# Editing a nanobody against a putative sterol carrier protein

The target was a putative sterol carrier protein from Bacteroidota, possibly a single domain of it. The site was a largely helical surface, rich in methionine and phenylalanine and bordered by polar loops.

Target sequence: MTFEELTEKIKSLAAAKGGLGSSIKFATDNGNILIGTDGVVTNADDAADCTISVSMSDLQGLMSGDLNPMTAFMFGKIKVSGDMGVAMKLKDLF

Starting nanobody (114 residues): QVQLQESGGGLVQAGGSLRLSCAASGSSIKNDFAGWYRQAPGKQREFVAISHGGRTKYAGSVKGRFTISRDNAKNTVYLQMNSLEPEDTAVYYCNVFRGRDAYWGQGTQVTVSA

Predicted starting complex, target first:
């Protein structure tokens, strides 16, 4: 899956949810995917309430359910900066 | 379902120690991710410590001072906090992650005075 395809899939998921009330940025090896508080998705490298540093492949694993988020966090596959409570809301998106 | 209740918070002078407990009820948490998070007024909730399968991870700001442990017979998770600093002042929350479900306690206040 390309970065552009992944961005479009995240746009679809965020639109279905109408946002999470907080902003989340995925900082990937191919670029940024920022979900605004209202669910609007951009590729801008702007500030967010929570930033999750993750590879493209691991982000896809999180979205498919093949990668457990807490396992990923404990073993360093994701790094979380900002509001950890916001990071815990990811299950509601995926 | 799992219900979590924290205890052991309070007021302590800098350099002191506290032990927080998180009692779980409803089912055994022995195979779950169990951890501690904290939130100071006006700040974001931050990670403190997590335990799973005998492995532990700590936030850099507490490593060497705080120790997470478990007593599976009591279905309880602990946070031993030593060498406390005023910057450790926060509400401390216990968390259990089972599969994709997160369970949170109500929190216990820790206040560290200079």
């Amino acid at each position: 899956m390309t970065f552009e395809e992944l961005t479009e899939k995240i746009k679809s998921l965020a639109a279905a949810k109408g946002g999470l009330g907080s902003s989340i940025k995925f900082a990937t090896d191919n670029g940024n995917i920022l979900i605004g508080t209202d669910g609007v998705v951009t590729n801008a490298d702007d500030a967010a309430d929570c930033t999750i540093s993750v590879s493209m492949s691991d982000l896809q694993g999180l979205m498919s359910g093949d990668l457990n988020p807490m396992t990923a966090f404990m073993f360093g596959k994701i790094k979380v900066s900002g509001d950890m409570g916001v990071a815990m809301k990811l299950k509601d998106l995926f | 379902q799992v219900q979590l209740q924290e205890s052991g918070g309070g007021l302590v002078q800098a350099g002191g120690s506290l032990r927080l407990s998180c009692a779980a009820s409803g089912s055994s948490i022995k195979n779950d991710f169990a951890g501690w998070y904290r939130q100071a007024p006006g700040k974001q909730r931050e990670f403190v410590a997590i335990s799973h399968g005998g492995r532990t991870k700590y936030a850099g700001s507490v490593k060497g001072r705080f120790t997470i442990s478990r007593d599976n017979a009591k279905n309880t998770v602990y946070l031993q906090m030593n060498s406390l600093e005023p910057e450790d002042t926060a509400v401390y929350y216990c968390n259990v992650f089972r599969g994709r479900d997160a369970y949170w306690g109500q929190g216990t206040q820790v206040t560290v005075s200079a």

Numbering is sequential along each chain and follows no antibody scheme. All structures and outcomes were computed, not measured in experiments.

At the start, the nanobody's CDR loops lay against target Asn68, Met70, Thr71, Phe73, Met74, Phe75 and Met88, while its framework reached Asp49, Asp83 and Met84. Each mutant was made from the best design so far, called the current lead, and compared with it.

## R55Y and A102F

Binder Arg55, in CDR2, rested against target Phe75, while Ala102, in CDR3, only grazed target Lys91. Together, R55Y and A102F were predicted to be highly favorable for binding, and this mutant became the current lead.

Tyr55 kept the Phe75 contact, and Phe102 reached target Met70, Met88 and Lys91. Binder Arg100 gained a hydrogen bond to the Lys91 backbone, while Phe97 lost Met88. Flexible methionines mold well around aromatic rings, which may explain the gain, though neither edit was tested alone.

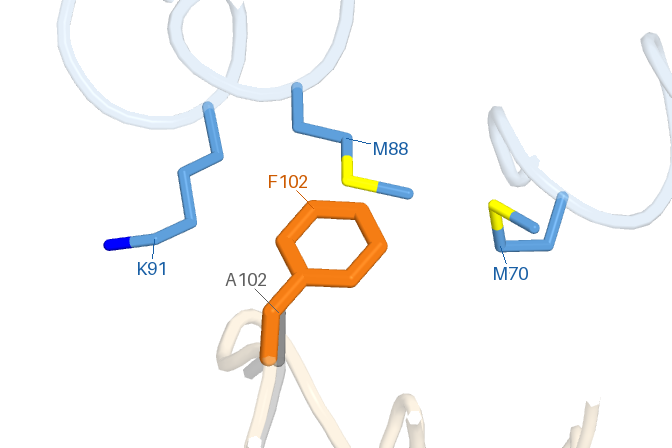
A102F beside target Met70, Met88 and Lys91, with the old side chain gray, the new one orange and target residues blue. Only one of the repeated predictions is pictured each time, with dashes for its possible hydrogen bonds; some don't hold up in repeat predictions, and the text doesn't count them.

## N31D, F33H, F97Y and G99D

Binder Phe33, in CDR1, touched target Met70, Thr71 and Met74, and Phe97, in CDR3, touched Pro69 and Met70. Asn31 and Gly99 had no steady partners. The four edits probably improved modelled binding, and all were carried forward.

His33 hydrogen-bonded to the backbone and side chain of Thr71, and Tyr97 extended to target Asn68. Neither aspartate made steady contact. Binder Ile50 gained Met70, and Arg100 lost its bond to Lys91. Rings bearing polar groups plausibly suited this partly polar edge, but the credit belonged to the set.

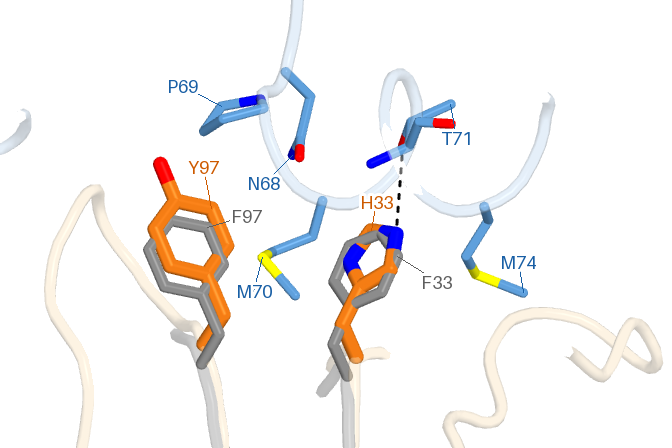
F33H and F97Y with target Asn68, Pro69, Met70, Thr71 and Met74.

## K30S

Binder Lys30, in CDR1, had no lasting contact with the target. All told, the K30S variant was predicted to bind about as well as the current lead, which stayed in place. Ser30 found no partner either, consistent with a position outside the interface.

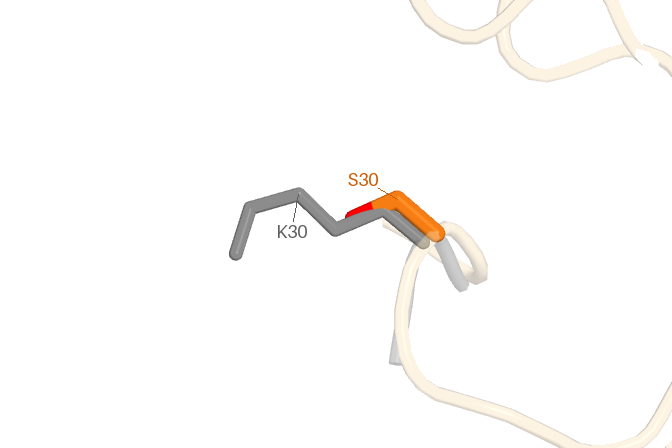
K30S, with no target residue near enough to draw.

## R100G and D101G

In CDR3, binder Arg100 hydrogen-bonded to the backbone of target Phe94, and Asp101 formed a salt bridge with target Lys91. The double edit was computed to be unfavorable for binding and was dropped. Both glycines merely brushed Lys91. The lost polar contacts, or a floppier loop, could account for the decline.

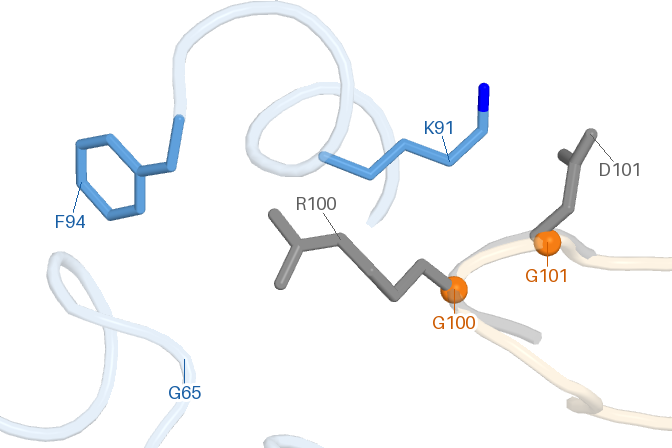
R100G and D101G with target Gly65, Lys91 and Phe94.

## H33S, K57W, N95L and F102K

Binder His33 held target Met70 and Thr71, and Lys57, in CDR2, lay along Phe73 and Met74. In CDR3, Asn95 skimmed Met88, and Phe102 covered Met70, Met88 and Lys91. These edits probably impaired modelled binding severely and were discarded.

The mutant could not be placed reliably on the target. Removing two interface rings and putting a lysine near target Lys91 were plausible, but unseparated, causes.

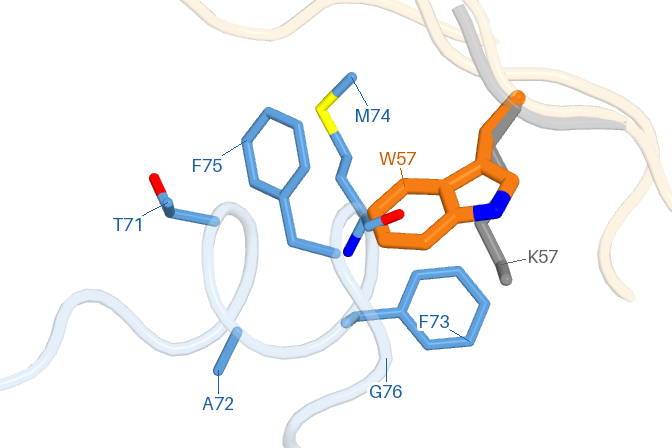
K57W, laid onto the earlier design's pose, beside target Thr71 through Gly76.

## N95F

Binder Asn95 lay just within reach of target Met88. Overall, the N95F variant was expected to bind more weakly, so Asn95 stayed.

Phe95 did pack against Met88, but binder Tyr37 lost target Met84. Binder Arg45 gained a salt bridge with Asp83 and contact with Gly85, while nearing the like-charged Lys89. The bulky ring may have disturbed the neighboring framework's fit.

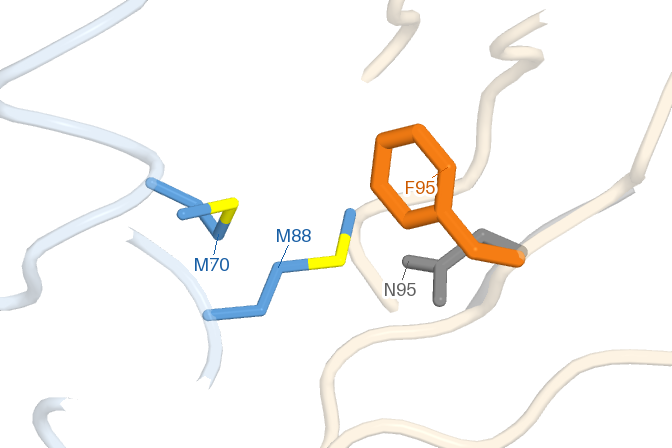
N95F with target Met70 and Met88.

## I50V and Y55P

In CDR2, binder Ile50 touched target Met70 and Met74, and Tyr55 leaned on Phe75. The pair of edits was unfavorable for predicted binding and was not kept. The shorter Val50 reached only Met74, while Pro55 still met Phe75. Thinner methionine packing or proline's constraint on the loop might have been responsible.

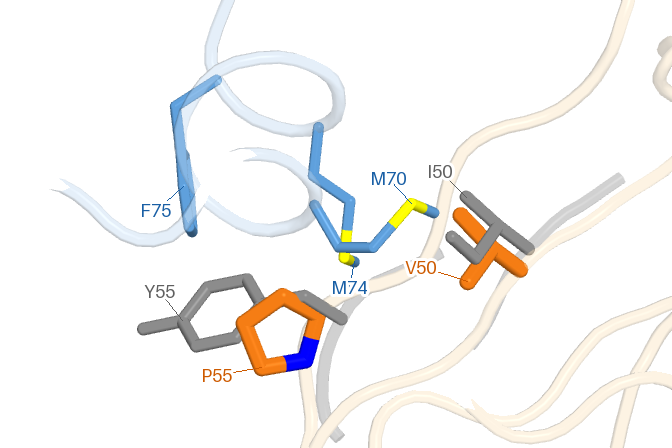
I50V and Y55P with target Met70, Met74 and Phe75.

## K57M and D101Y

Binder Lys57 ran alongside target Phe73 and Met74, and Asp101 paired with target Lys91. These edits probably weakened binding in the model, and the current lead stood.

Met57 retained both neighbors. Tyr101 touched Lys91 but could not form a salt bridge, and binder His33 lost its bond to the Thr71 backbone. As with D101G, the missing charge pair was a likely contributor, though neither edit came alone.

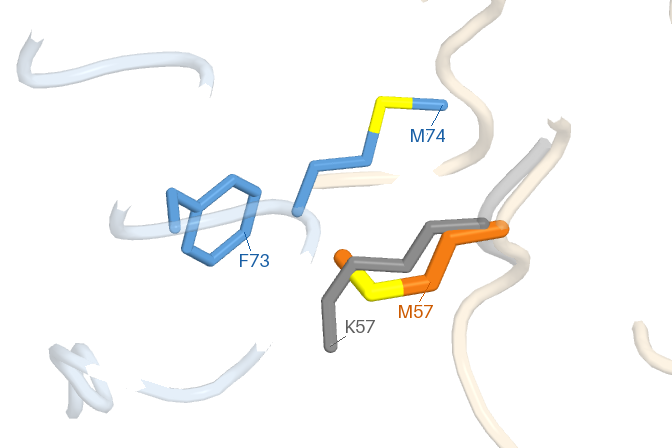
K57M with target Phe73 and Met74.

## H33R

Binder His33 sat against target Met70 and hydrogen-bonded to Thr71. On balance, the H33R variant was predicted to bind far more weakly and was rejected. No dependable pose emerged. Since phenylalanine and histidine had both fitted here, the position seemed to suit a compact ring better than a long, charged chain.

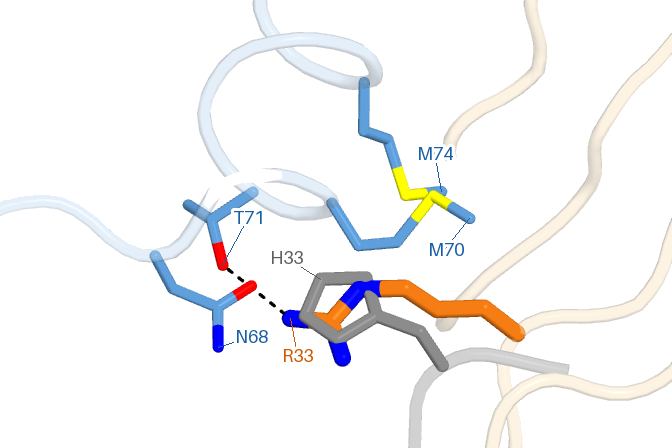
H33R with target Asn68, Met70, Thr71 and Met74.

## R98Q

Binder Arg98, in CDR3, had no steady target partner. R98Q was predicted to be favorable for binding, and the mutant became the current lead.

Gln98 made no steady contact either. Elsewhere, binder Arg45 gained a backbone hydrogen bond to target Asp83, Phe47 met Met84, and Asn95 settled against Met88. The effect was presumably indirect, perhaps through loop shape or charge.

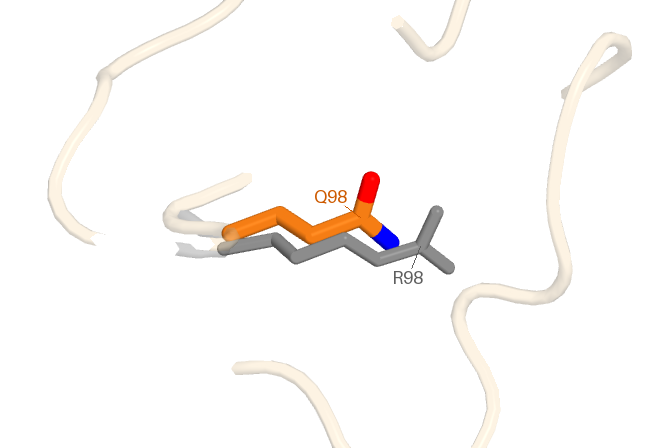
R98Q, with no target residue close enough to show.

## I50S and Y97H

Binder Ile50 contacted target Met70 and Met74, while Tyr97 spanned Asn68, Pro69 and Met70. The two edits probably did great harm to modelled binding and were set aside.

Ser50 scarcely reached Met74, His97 lost Asn68, and binder His33 lost its bond to the Thr71 backbone. Smaller, more polar side chains likely left the methionines poorly covered, echoing the mutant that carried I50V.

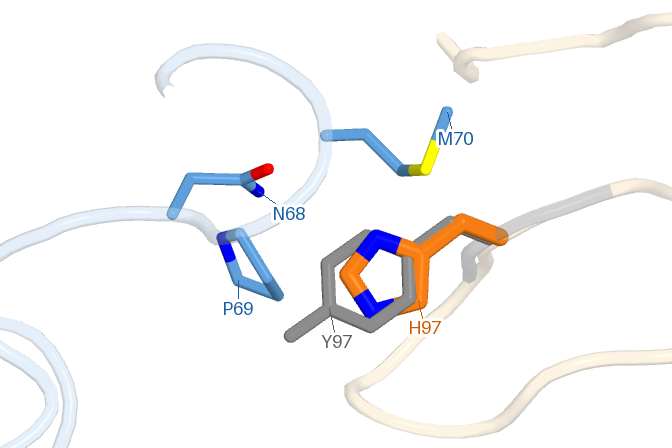
Y97H with target Asn68, Pro69 and Met70.

## T56A, Y97P, D101V and F102W

Binder Thr56, in CDR2, grazed target Met74. Tyr97 covered Asn68 through Met70, Asp101 paired with Lys91, and Phe102 met Met70, Met88 and Lys91. All told, this variant was computed to bind much more weakly and was abandoned.

Its placement was too uncertain to assign contacts. A proline, a lost negative charge and a larger ring, all within CDR3, may together have spoiled the loop's fit.

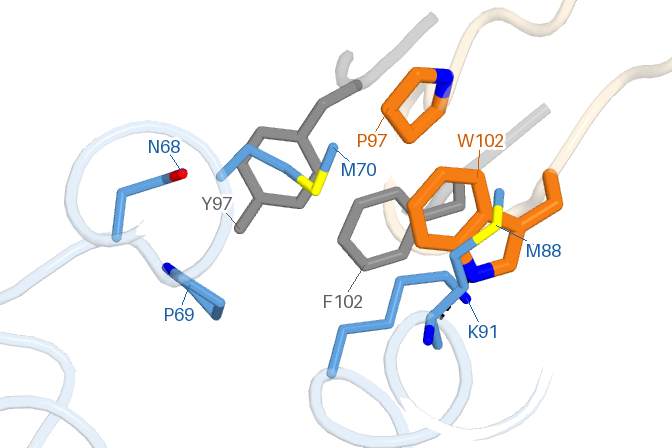
F102W and Y97P with target Asn68, Pro69, Met70, Met88 and Lys91.

## S51I, Y55R, N95D and Y97R

Binder Ser51, in CDR2, brushed target Met74, and Tyr55 touched Met74 and Phe75. Asn95 lay against Met88, and Tyr97 against Asn68 through Met70. The combination was predicted to be very unfavorable for binding and was not adopted.

The modelling gave no trustworthy complex. Placing three charges against mostly nonpolar surface was a possible cause, although Arg55 had been accommodated in the starting design.

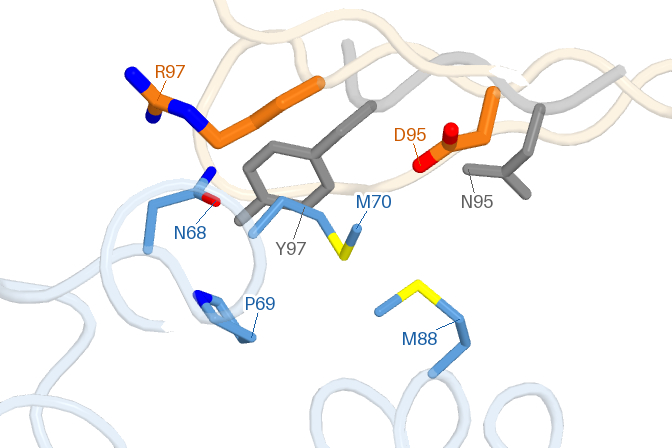
Y97R and N95D with target Asn68, Pro69, Met70 and Met88.

## Y97R

Binder Tyr97 stretched across target Asn68, Pro69 and Met70. By itself, Y97R probably impaired modelled binding, so the tyrosine remained.

Arg97 kept Pro69 and Met70 but lost Asn68, as His97 had. Tyrosine's broad ring and hydroxyl apparently covered this edge better. The drop was smaller than in the previous mutant, suggesting that the other edits there had added harm.

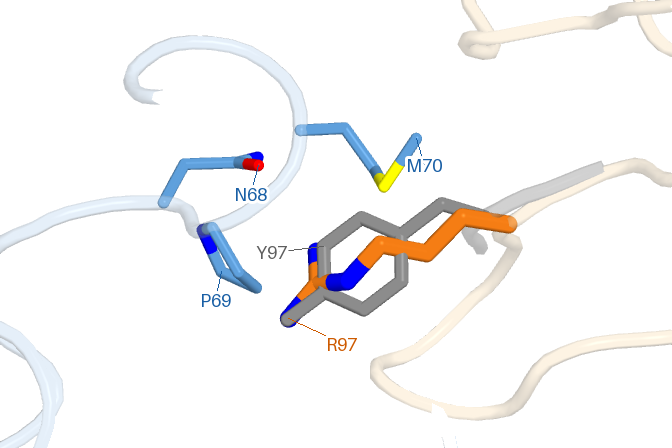
Y97R with target Asn68, Pro69 and Met70.

## Y55I

Binder Tyr55 rested on target Met74 and Phe75. Overall, the Y55I variant was expected to bind about equally well, leaving the current lead unchanged. Ile55 kept both contacts, which suggested that nonpolar bulk could serve here without an aromatic ring.

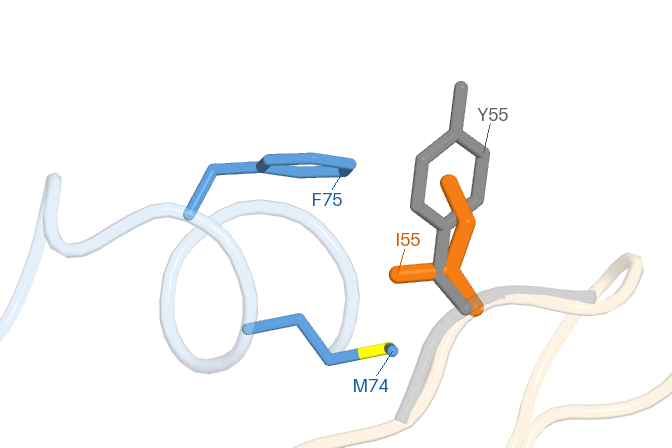
Y55I with target Met74 and Phe75.

## H33E and K57L

Binder His33 touched target Met70 and Met74 and hydrogen-bonded to Thr71, while Lys57 flanked Phe73 and Met74. These edits were computed to be strongly unfavorable for binding and were left behind.

No reliable pose was found. A carboxylate among methionines would be costly to bury, and every mutant replacing His33 had fared badly, though K57L may have contributed.

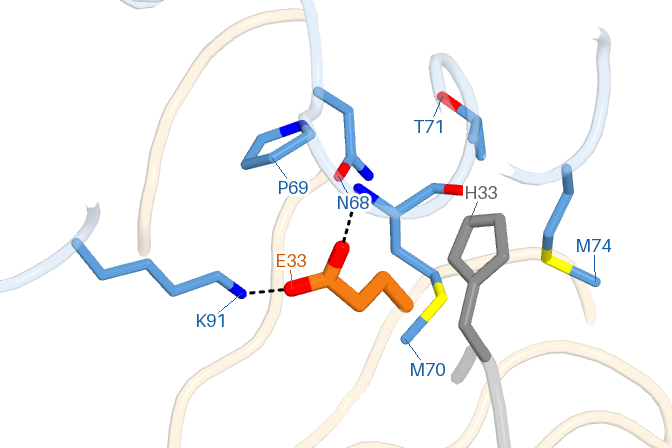
H33E with target Asn68, Pro69, Met70, Thr71, Met74 and Lys91.

## The final design

The best design overall was the R98Q mutant, which also carried N31D, F33H, R55Y, F97Y, G99D and A102F. It was predicted to bind far better than the starting nanobody, with a confidently modelled interface.

Final sequence: QVQLQESGGGLVQAGGSLRLSCAASGSSIKDDHAGWYRQAPGKQREFVAISHGGYTKYAGSVKGRFTISRDNAKNTVYLQMNSLEPEDTAVYYCNVYQDRDFYWGQGTQVTVSA

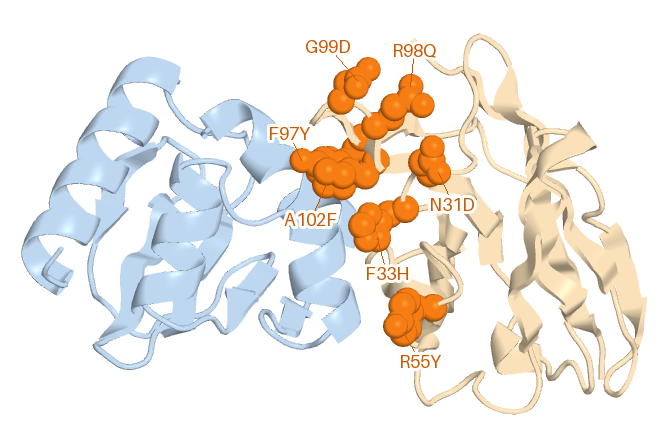
The final complex, with the target pale blue, the binder pale orange and side chains that differ from the start as orange spheres.

## What this target wants from a binder

The predictions favored nonpolar cover for target Met70, Met74, Phe75 and Met88, with polar partners at the edges. On the binder, that meant histidine at 33 to hydrogen-bond with Thr71, tyrosine at 97 across Asn68 through Met70, and phenylalanine at 102 over Met70 and Met88. Isoleucine suited 50, either tyrosine or isoleucine suited 55, and aspartate at 101 paired with target Lys91. Glutamine was preferred to arginine at 98, despite making no steady contact. Binder framework residues Tyr37, Gln44, Arg45, Phe47 and Trp104, never edited, completed the interface around target Asp83, Met84 and Met88.

The predictions argued against arginine at binder positions 33 and 97 and a bulky ring at 95. With less certainty, because those edits came in groups, they also disfavored other replacements of His33, shrinking Ile50 and giving up the Asp101 salt bridge.